The site on cytochrome c posed a mixed chemical problem. A binder had to cover exposed phenylalanine, methionine and tyrosine side chains, spread over helices and a connecting loop, while accommodating the charged residues around them.

Target sequence: MQNKKWLPLGAALILTLGLSLPMHAGSLSEDVDLRIETFDEIDRLFKALRFKVVNMRSEDHKGAMEYSDQLIRHAYRLPGLFEEPSPREQFPQSRARPQIWDRKDRYDFLLNQFTDNLEEIHELLEQERLTDAGRLIDRTAQSCRQCHNTFRYR

Starting minibinder, 70 residues: MELTPKERAELLYKEISKGSPEEKQESLKRVDRLIMENSGDPELSSALFTVAYLTFMELRAAGYPGAESQ

All structures and effects on binding described here came from computation, not experiment.

In the starting model, the binder's second helix laid Leu28 against target Phe51 and Met56, paired Asp32 with target Lys52, and rested Ile35 and Met36 on target Tyr67. Its third helix gathered Phe49, Ala52 and Phe56 around target Phe51. Each round mutated the working design, meaning the best sequence up to that point.

In round 1, introducing Phe49 to Leu into the binder raised its predicted affinity. The phenylalanine had touched target Lys47, Ala48 and Phe51, whereas leucine kept only Lys47, and binder Ile35 left target Tyr67. These losses did not explain the gain, though the ring may have been too bulky for the spot. Leu49 was carried forward.

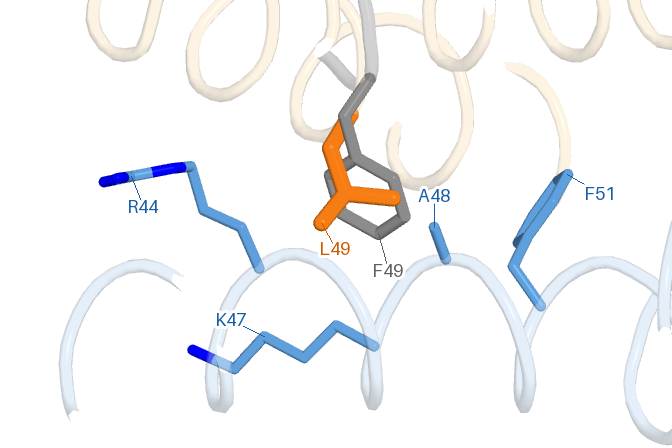
Phe49 to Leu, with the old side chain in gray, the new one in orange, and target Arg44, Lys47, Ala48 and Phe51 in blue. Dashes in these pictures mark polar contacts in a single prediction; a bond that most other predictions lack is treated as absent in the text.

In round 2, with Met36 to Phe and Phe56 to His, modelled recognition of the target was far poorer than in the working design. Met36 had leaned on target Tyr67, and Phe56 on target Phe51 and Asn55. The variant could not be placed reliably, and neither mutation could be blamed alone. Both were dropped.

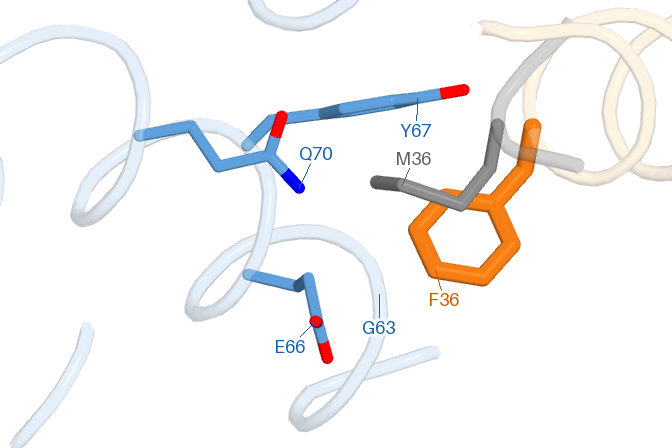
Met36 to Phe, beside target Gly63, Glu66, Tyr67 and Gln70.

Round 3 evaluated Phe56 to Lys, which greatly hurt computed binding. The ring's contacts with target Phe51 and Asn55 gave way to an uncertain complex. A flexible, charged chain was probably a poor substitute for an aromatic face next to Phe51.

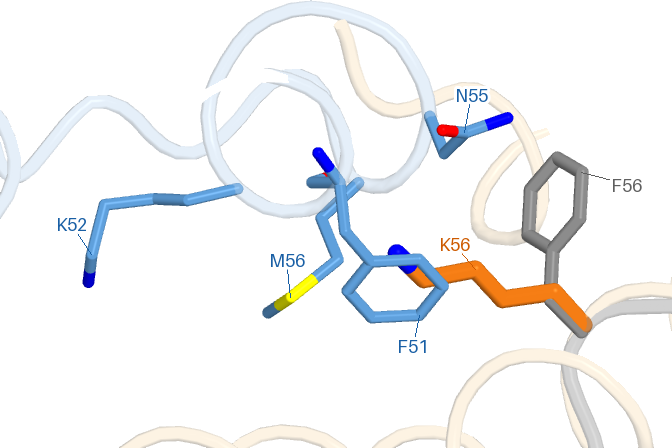
Phe56 to Lys, overlaid on the earlier pose near target Phe51, Lys52, Asn55 and Met56.

In round 4, predicted binding strength for the Pro42 to His variant seemed lower than for the working design. Proline, early in the third helix, had rested on target Arg44, while histidine touched and hydrogen-bonded to both Glu41 and Arg44. The added contacts did not account for the decline. Proline's rigidity may have mattered more than polar bonds that compete with water.

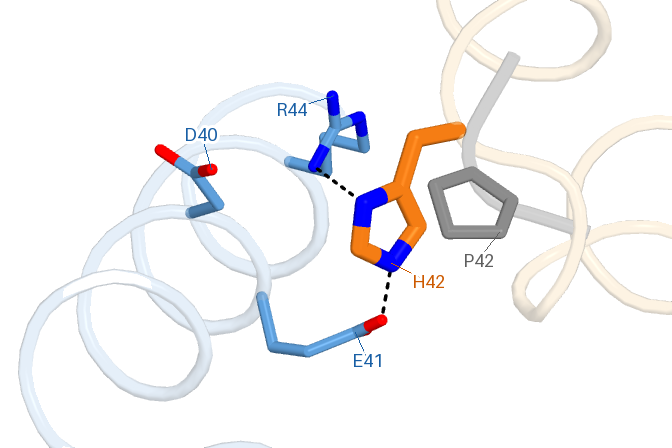
Pro42 to His, with target Asp40, Glu41 and Arg44.

Next to the working design, the Ala52 to Pro variant of round 5 was predicted to bind far worse. Alanine had set its methyl group against target Phe51, and with proline no dependable arrangement emerged. Proline lacks the backbone hydrogen needed within a helix, so it plausibly distorted the middle of the third helix.

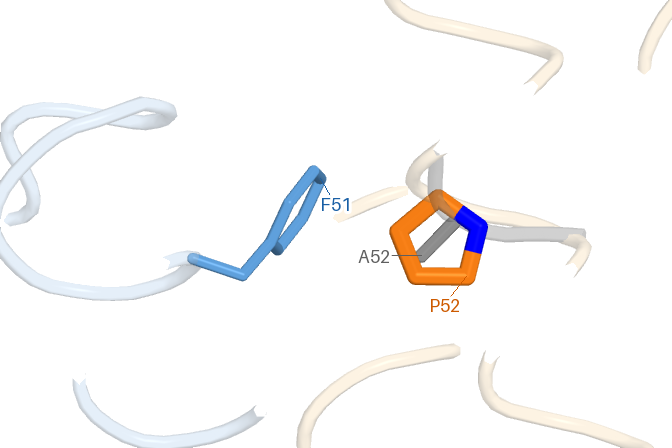
Ala52 to Pro, superimposed on the earlier pose beside target Phe51.

Introducing Leu49 to Ala in round 6 lowered the expected affinity. Leucine had reached target Lys47, but the alanine variant's position was uncertain. Together with round 1, this suggested a preference for intermediate size, with alanine too short to fill the space.

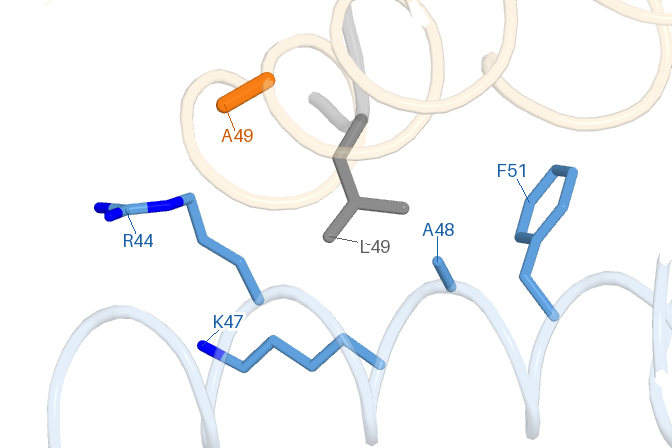
Leu49 to Ala, facing target Arg44, Lys47, Ala48 and Phe51.

In the Tyr53 to Phe variant of round 7, computed recognition was poorer than in the working design. This third-helix tyrosine had hydrogen-bonded to the backbone of target Lys47 and lain against Phe51. Phenylalanine lost the bond and only grazed Phe51, so the hydroxyl may have helped position the ring.

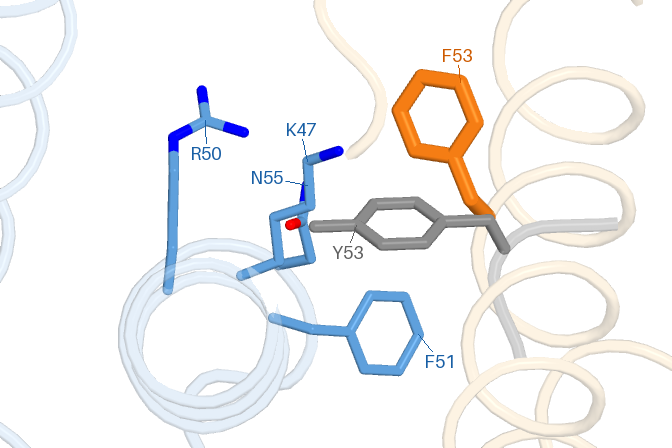
Tyr53 to Phe, among target Lys47, Arg50, Phe51 and Asn55.

Round 8 tested Ser39 to Glu, which severely hurt predicted binding. Serine, in the loop between the second and third helices, had only brushed target Glu41 and Gln70. The variant gave no trustworthy structure, leaving repulsion from nearby target carboxylates as one possible cause.

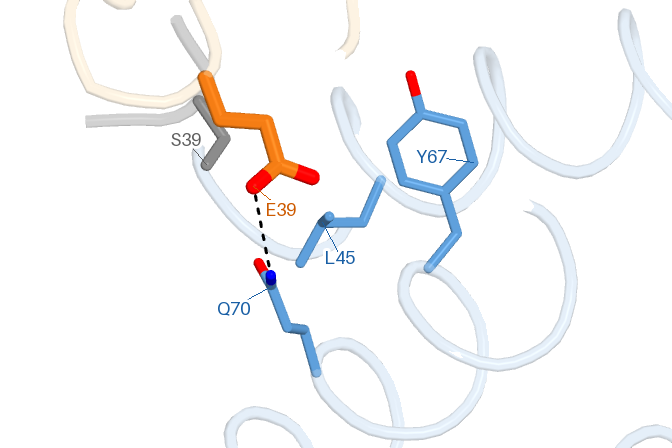
Ser39 to Glu, near target Leu45, Tyr67 and Gln70.

In round 9, modelled binding strength for Asp32 to Arg appeared far lower than for the working design. Aspartate had formed a salt bridge with target Lys52 and touched Met56, although it also lay near the like-charged Asp60. The arginine variant found no settled placement, probably because it set a positive charge against Lys52.

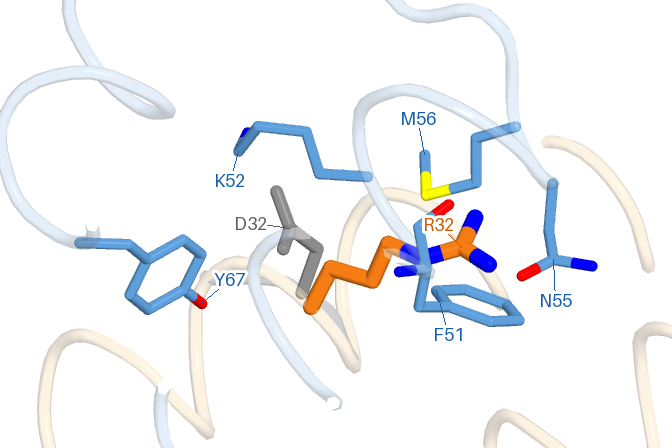
Asp32 to Arg, overlaid on the earlier pose with target Phe51, Lys52, Asn55, Met56 and Tyr67.

Compared with the working design, round 10's Glu68 to Lys variant was expected to bind far worse. The glutamate, in the binder's tail, had made only glancing contact with target Arg57, and the variant could not be positioned with confidence. Charge repulsion was a plausible cause, but so faint a contact did not explain so large a loss.

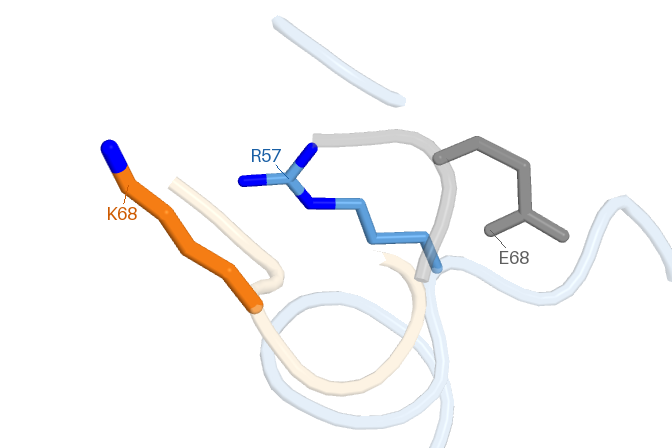
Glu68 to Lys, superimposed on the earlier pose beside target Arg57.

In round 11, introducing Met36 to Leu greatly raised predicted affinity. Methionine had contacted only target Tyr67 in the working design. Leucine nestled against Gly63, Glu66 and Tyr67, with a backbone hydrogen bond to that tyrosine, and binder Leu49 gained contact with target Ala48. The branched, less flexible side chain seemed to seat the binder more snugly on this helix. Leu36 joined the working design.

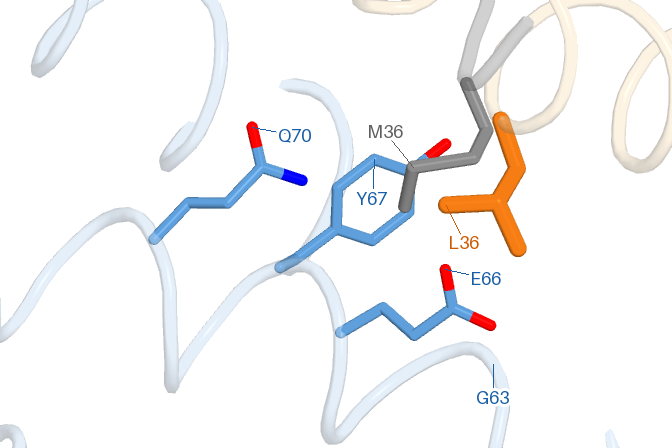
Met36 to Leu, beside target Gly63, Glu66, Tyr67 and Gln70.

With Leu28 to Ala and Asp32 to Ser in round 12, computed recognition was far poorer than in the working design. Leu28 had covered target Phe51 and Met56, and Asp32 had engaged Lys52 and Met56. No reliable complex resulted. The pair removed both nonpolar bulk and a charge, and their effects could not be separated.

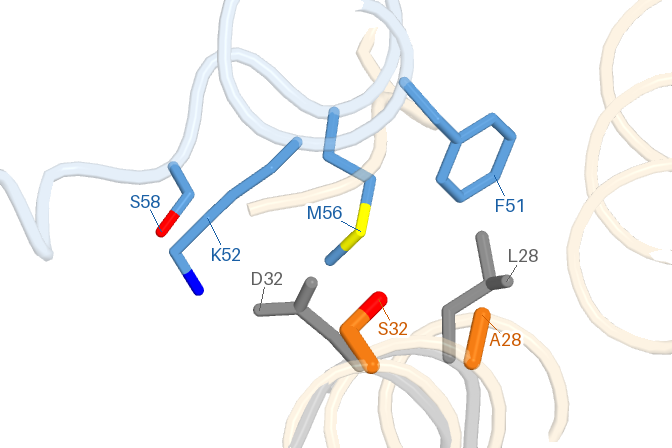
Leu28 to Ala and Asp32 to Ser, overlaid on the earlier pose with target Phe51, Lys52, Met56 and Ser58.

Round 13 examined Ala52 to Leu, which hurt modelled binding. Leucine still touched target Phe51, but the binder shifted. Its Asp32 and Ile35 gained contact with target Tyr67, while its Leu28, Asp32 and Leu36 lost target Phe51, Met56 and Gly63, respectively. The extra bulk apparently pushed the binder out of its earlier fit.

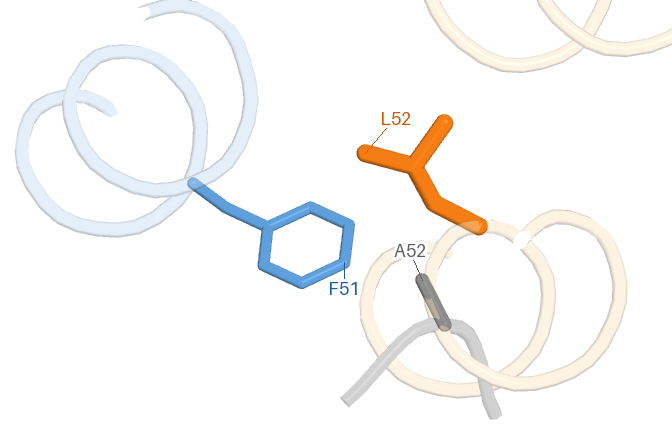
Ala52 to Leu, next to target Phe51.

In round 14, predicted binding strength for Leu28 to Phe seemed far lower than for the working design. Leucine had fitted against target Phe51 and Met56, whereas the variant had no well-defined placement. Hydrophobicity alone appeared insufficient here, perhaps because a rigid ring did not fit.

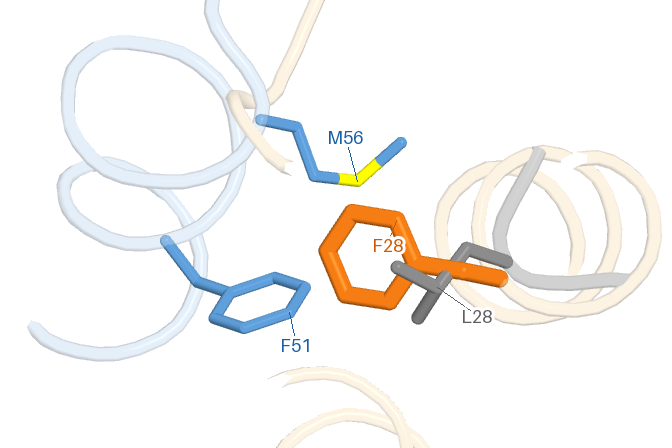
Leu28 to Phe, superimposed on the earlier pose with target Phe51 and Met56.

Next to the working design, the Ala67 to Tyr variant of round 15 was predicted to bind better. Neither residue at this position in the binder's tail held a steady contact with the target, so the contacts offered no explanation. Binder Tyr67 was kept.

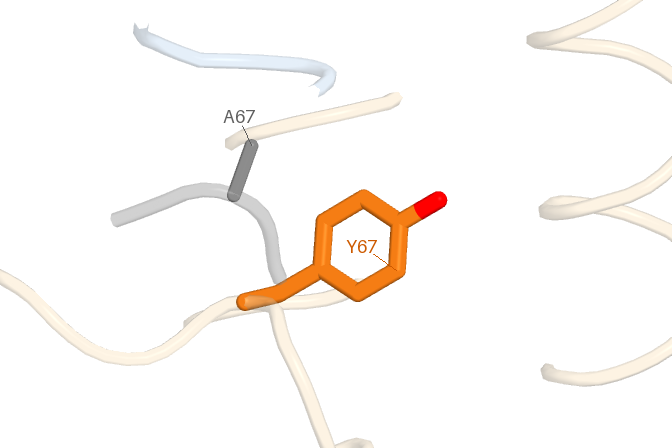
Ala67 to Tyr, with the old binder laid onto the new pose and no target residue close enough to draw.

Introducing Gln25 to Phe and Lys29 to Tyr into the second helix in round 16 raised computed affinity. Position 25 made no lasting target contact before or after. Lys29 had scarcely reached target Met56, but Tyr29 lay against it, and binder Tyr67 now also touched Met56 and hydrogen-bonded to its backbone. Enclosing the methionine with aromatic rings may have helped, although neither mutation was tested alone. Both were carried forward.

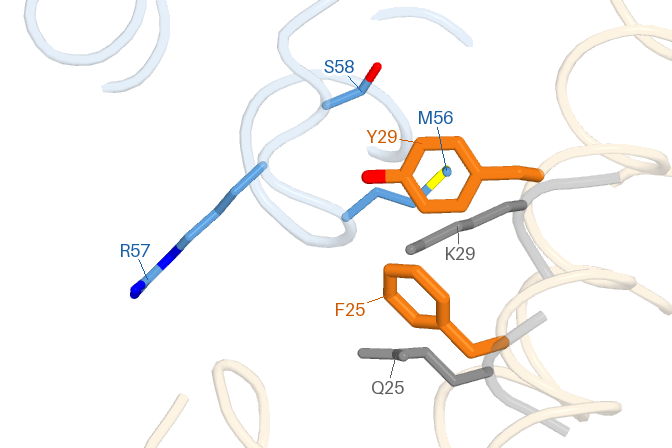
Gln25 to Phe and Lys29 to Tyr, with target Met56, Arg57 and Ser58.

In round 17, with Ser39 to Gln and Tyr67 to His in the binder, modelled recognition was about equal to that of the working design. Serine's backbone hydrogen bond to target Arg44 gave way to glutamine's bonds with target Glu66 and Gln70 and contact with target Tyr67. In the tail, His67 lost the hold on target Met56, and binder Gln70 lost its bond to the backbone of target Asn55. Packing around target Phe51 and Met56 also rearranged. Gains and losses may have cancelled, and neither mutation was kept.

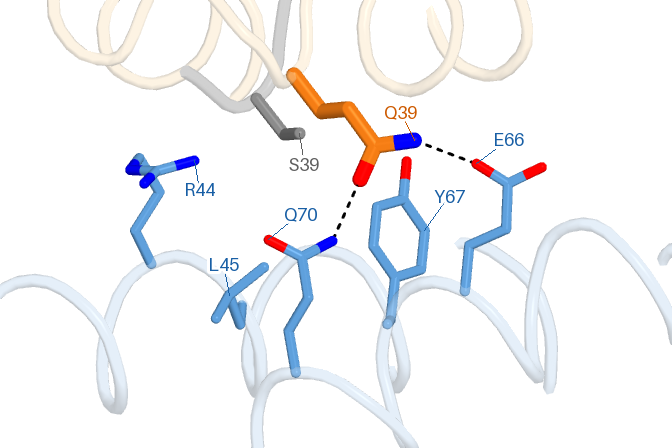
Ser39 to Gln, among target Arg44, Leu45, Glu66, Tyr67 and Gln70.

Round 18 evaluated Asp32 to Glu, which neither clearly helped nor hurt predicted binding. Glutamate preserved the salt bridge to target Lys52, the contact with Met56 and the proximity to Asp60. It added a hydrogen bond to target Tyr67, and binder Ser39 gained one to target Gln70. Charge seemed to matter more than length, and Asp32 stayed.

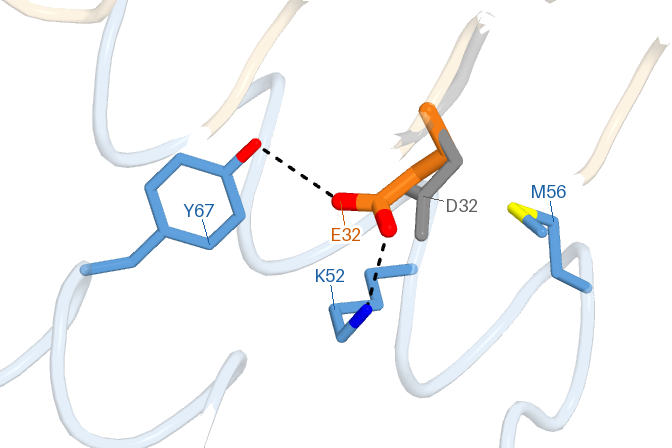
Asp32 to Glu, with target Lys52, Met56 and Tyr67.

In round 19, computed binding strength for Ser39 to Thr seemed about level with the working design. Threonine traded the backbone bond to target Arg44 for contacts with target Leu45, Tyr67 and Gln70, including a hydrogen bond to that glutamine, and binder Tyr29 reached target Ser58. The position appeared to tolerate different neutral polar residues, and Ser39 was retained.

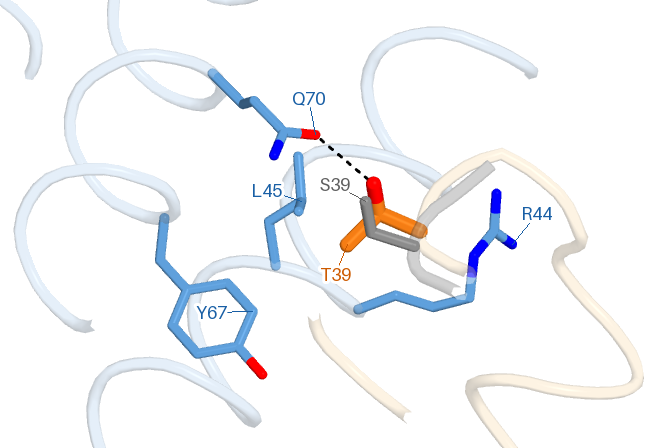
Ser39 to Thr, near target Arg44, Leu45, Tyr67 and Gln70.

The best design overall was the one from round 16, predicted to bind far better than the start. It carried Gln25 to Phe, Lys29 to Tyr, Met36 to Leu, Phe49 to Leu and Ala67 to Tyr.

Final sequence: MELTPKERAELLYKEISKGSPEEKFESLYRVDRLILENSGDPELSSALLTVAYLTFMELRAAGYPGYESQ

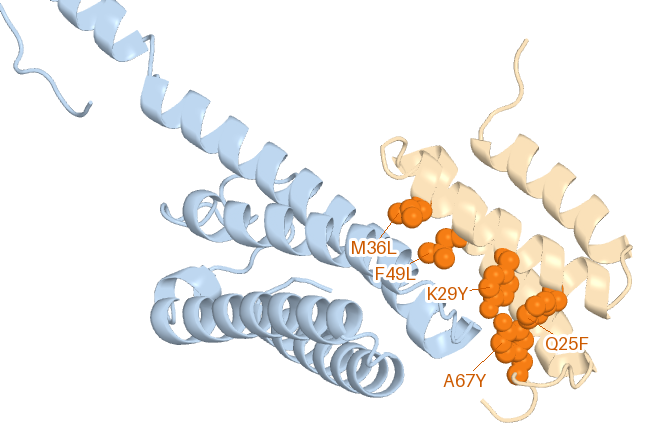
The whole final complex, with the target in pale blue, the binder in pale orange, and side chains that differ from the start as orange spheres.

The predictions favored a binder that surrounded target Phe51 and Met56 with closely sized, largely nonpolar side chains. That meant leucine at binder positions 28 and 49, a small alanine at 52, tyrosine at 53 and phenylalanine at 56. Tyrosines at 29 and 67 added cover over Met56, though Tyr29 was only assessed together with Phe25. Leucine at 36, against target Gly63, Glu66 and Tyr67, gave the largest predicted gain. At the polar edge, the models favored an acid at binder position 32 opposite target Lys52, a neutral polar residue at 39 and proline at 42.

They disfavored positive charge at binder positions 32, 56 and 68, glutamate at 39, proline within the third helix at 52, extra bulk at 28 or 52, and trimming 49 to alanine. Extra hydrogen bonds alone did not reliably raise predicted affinity, and matching size and charge appeared to count for more.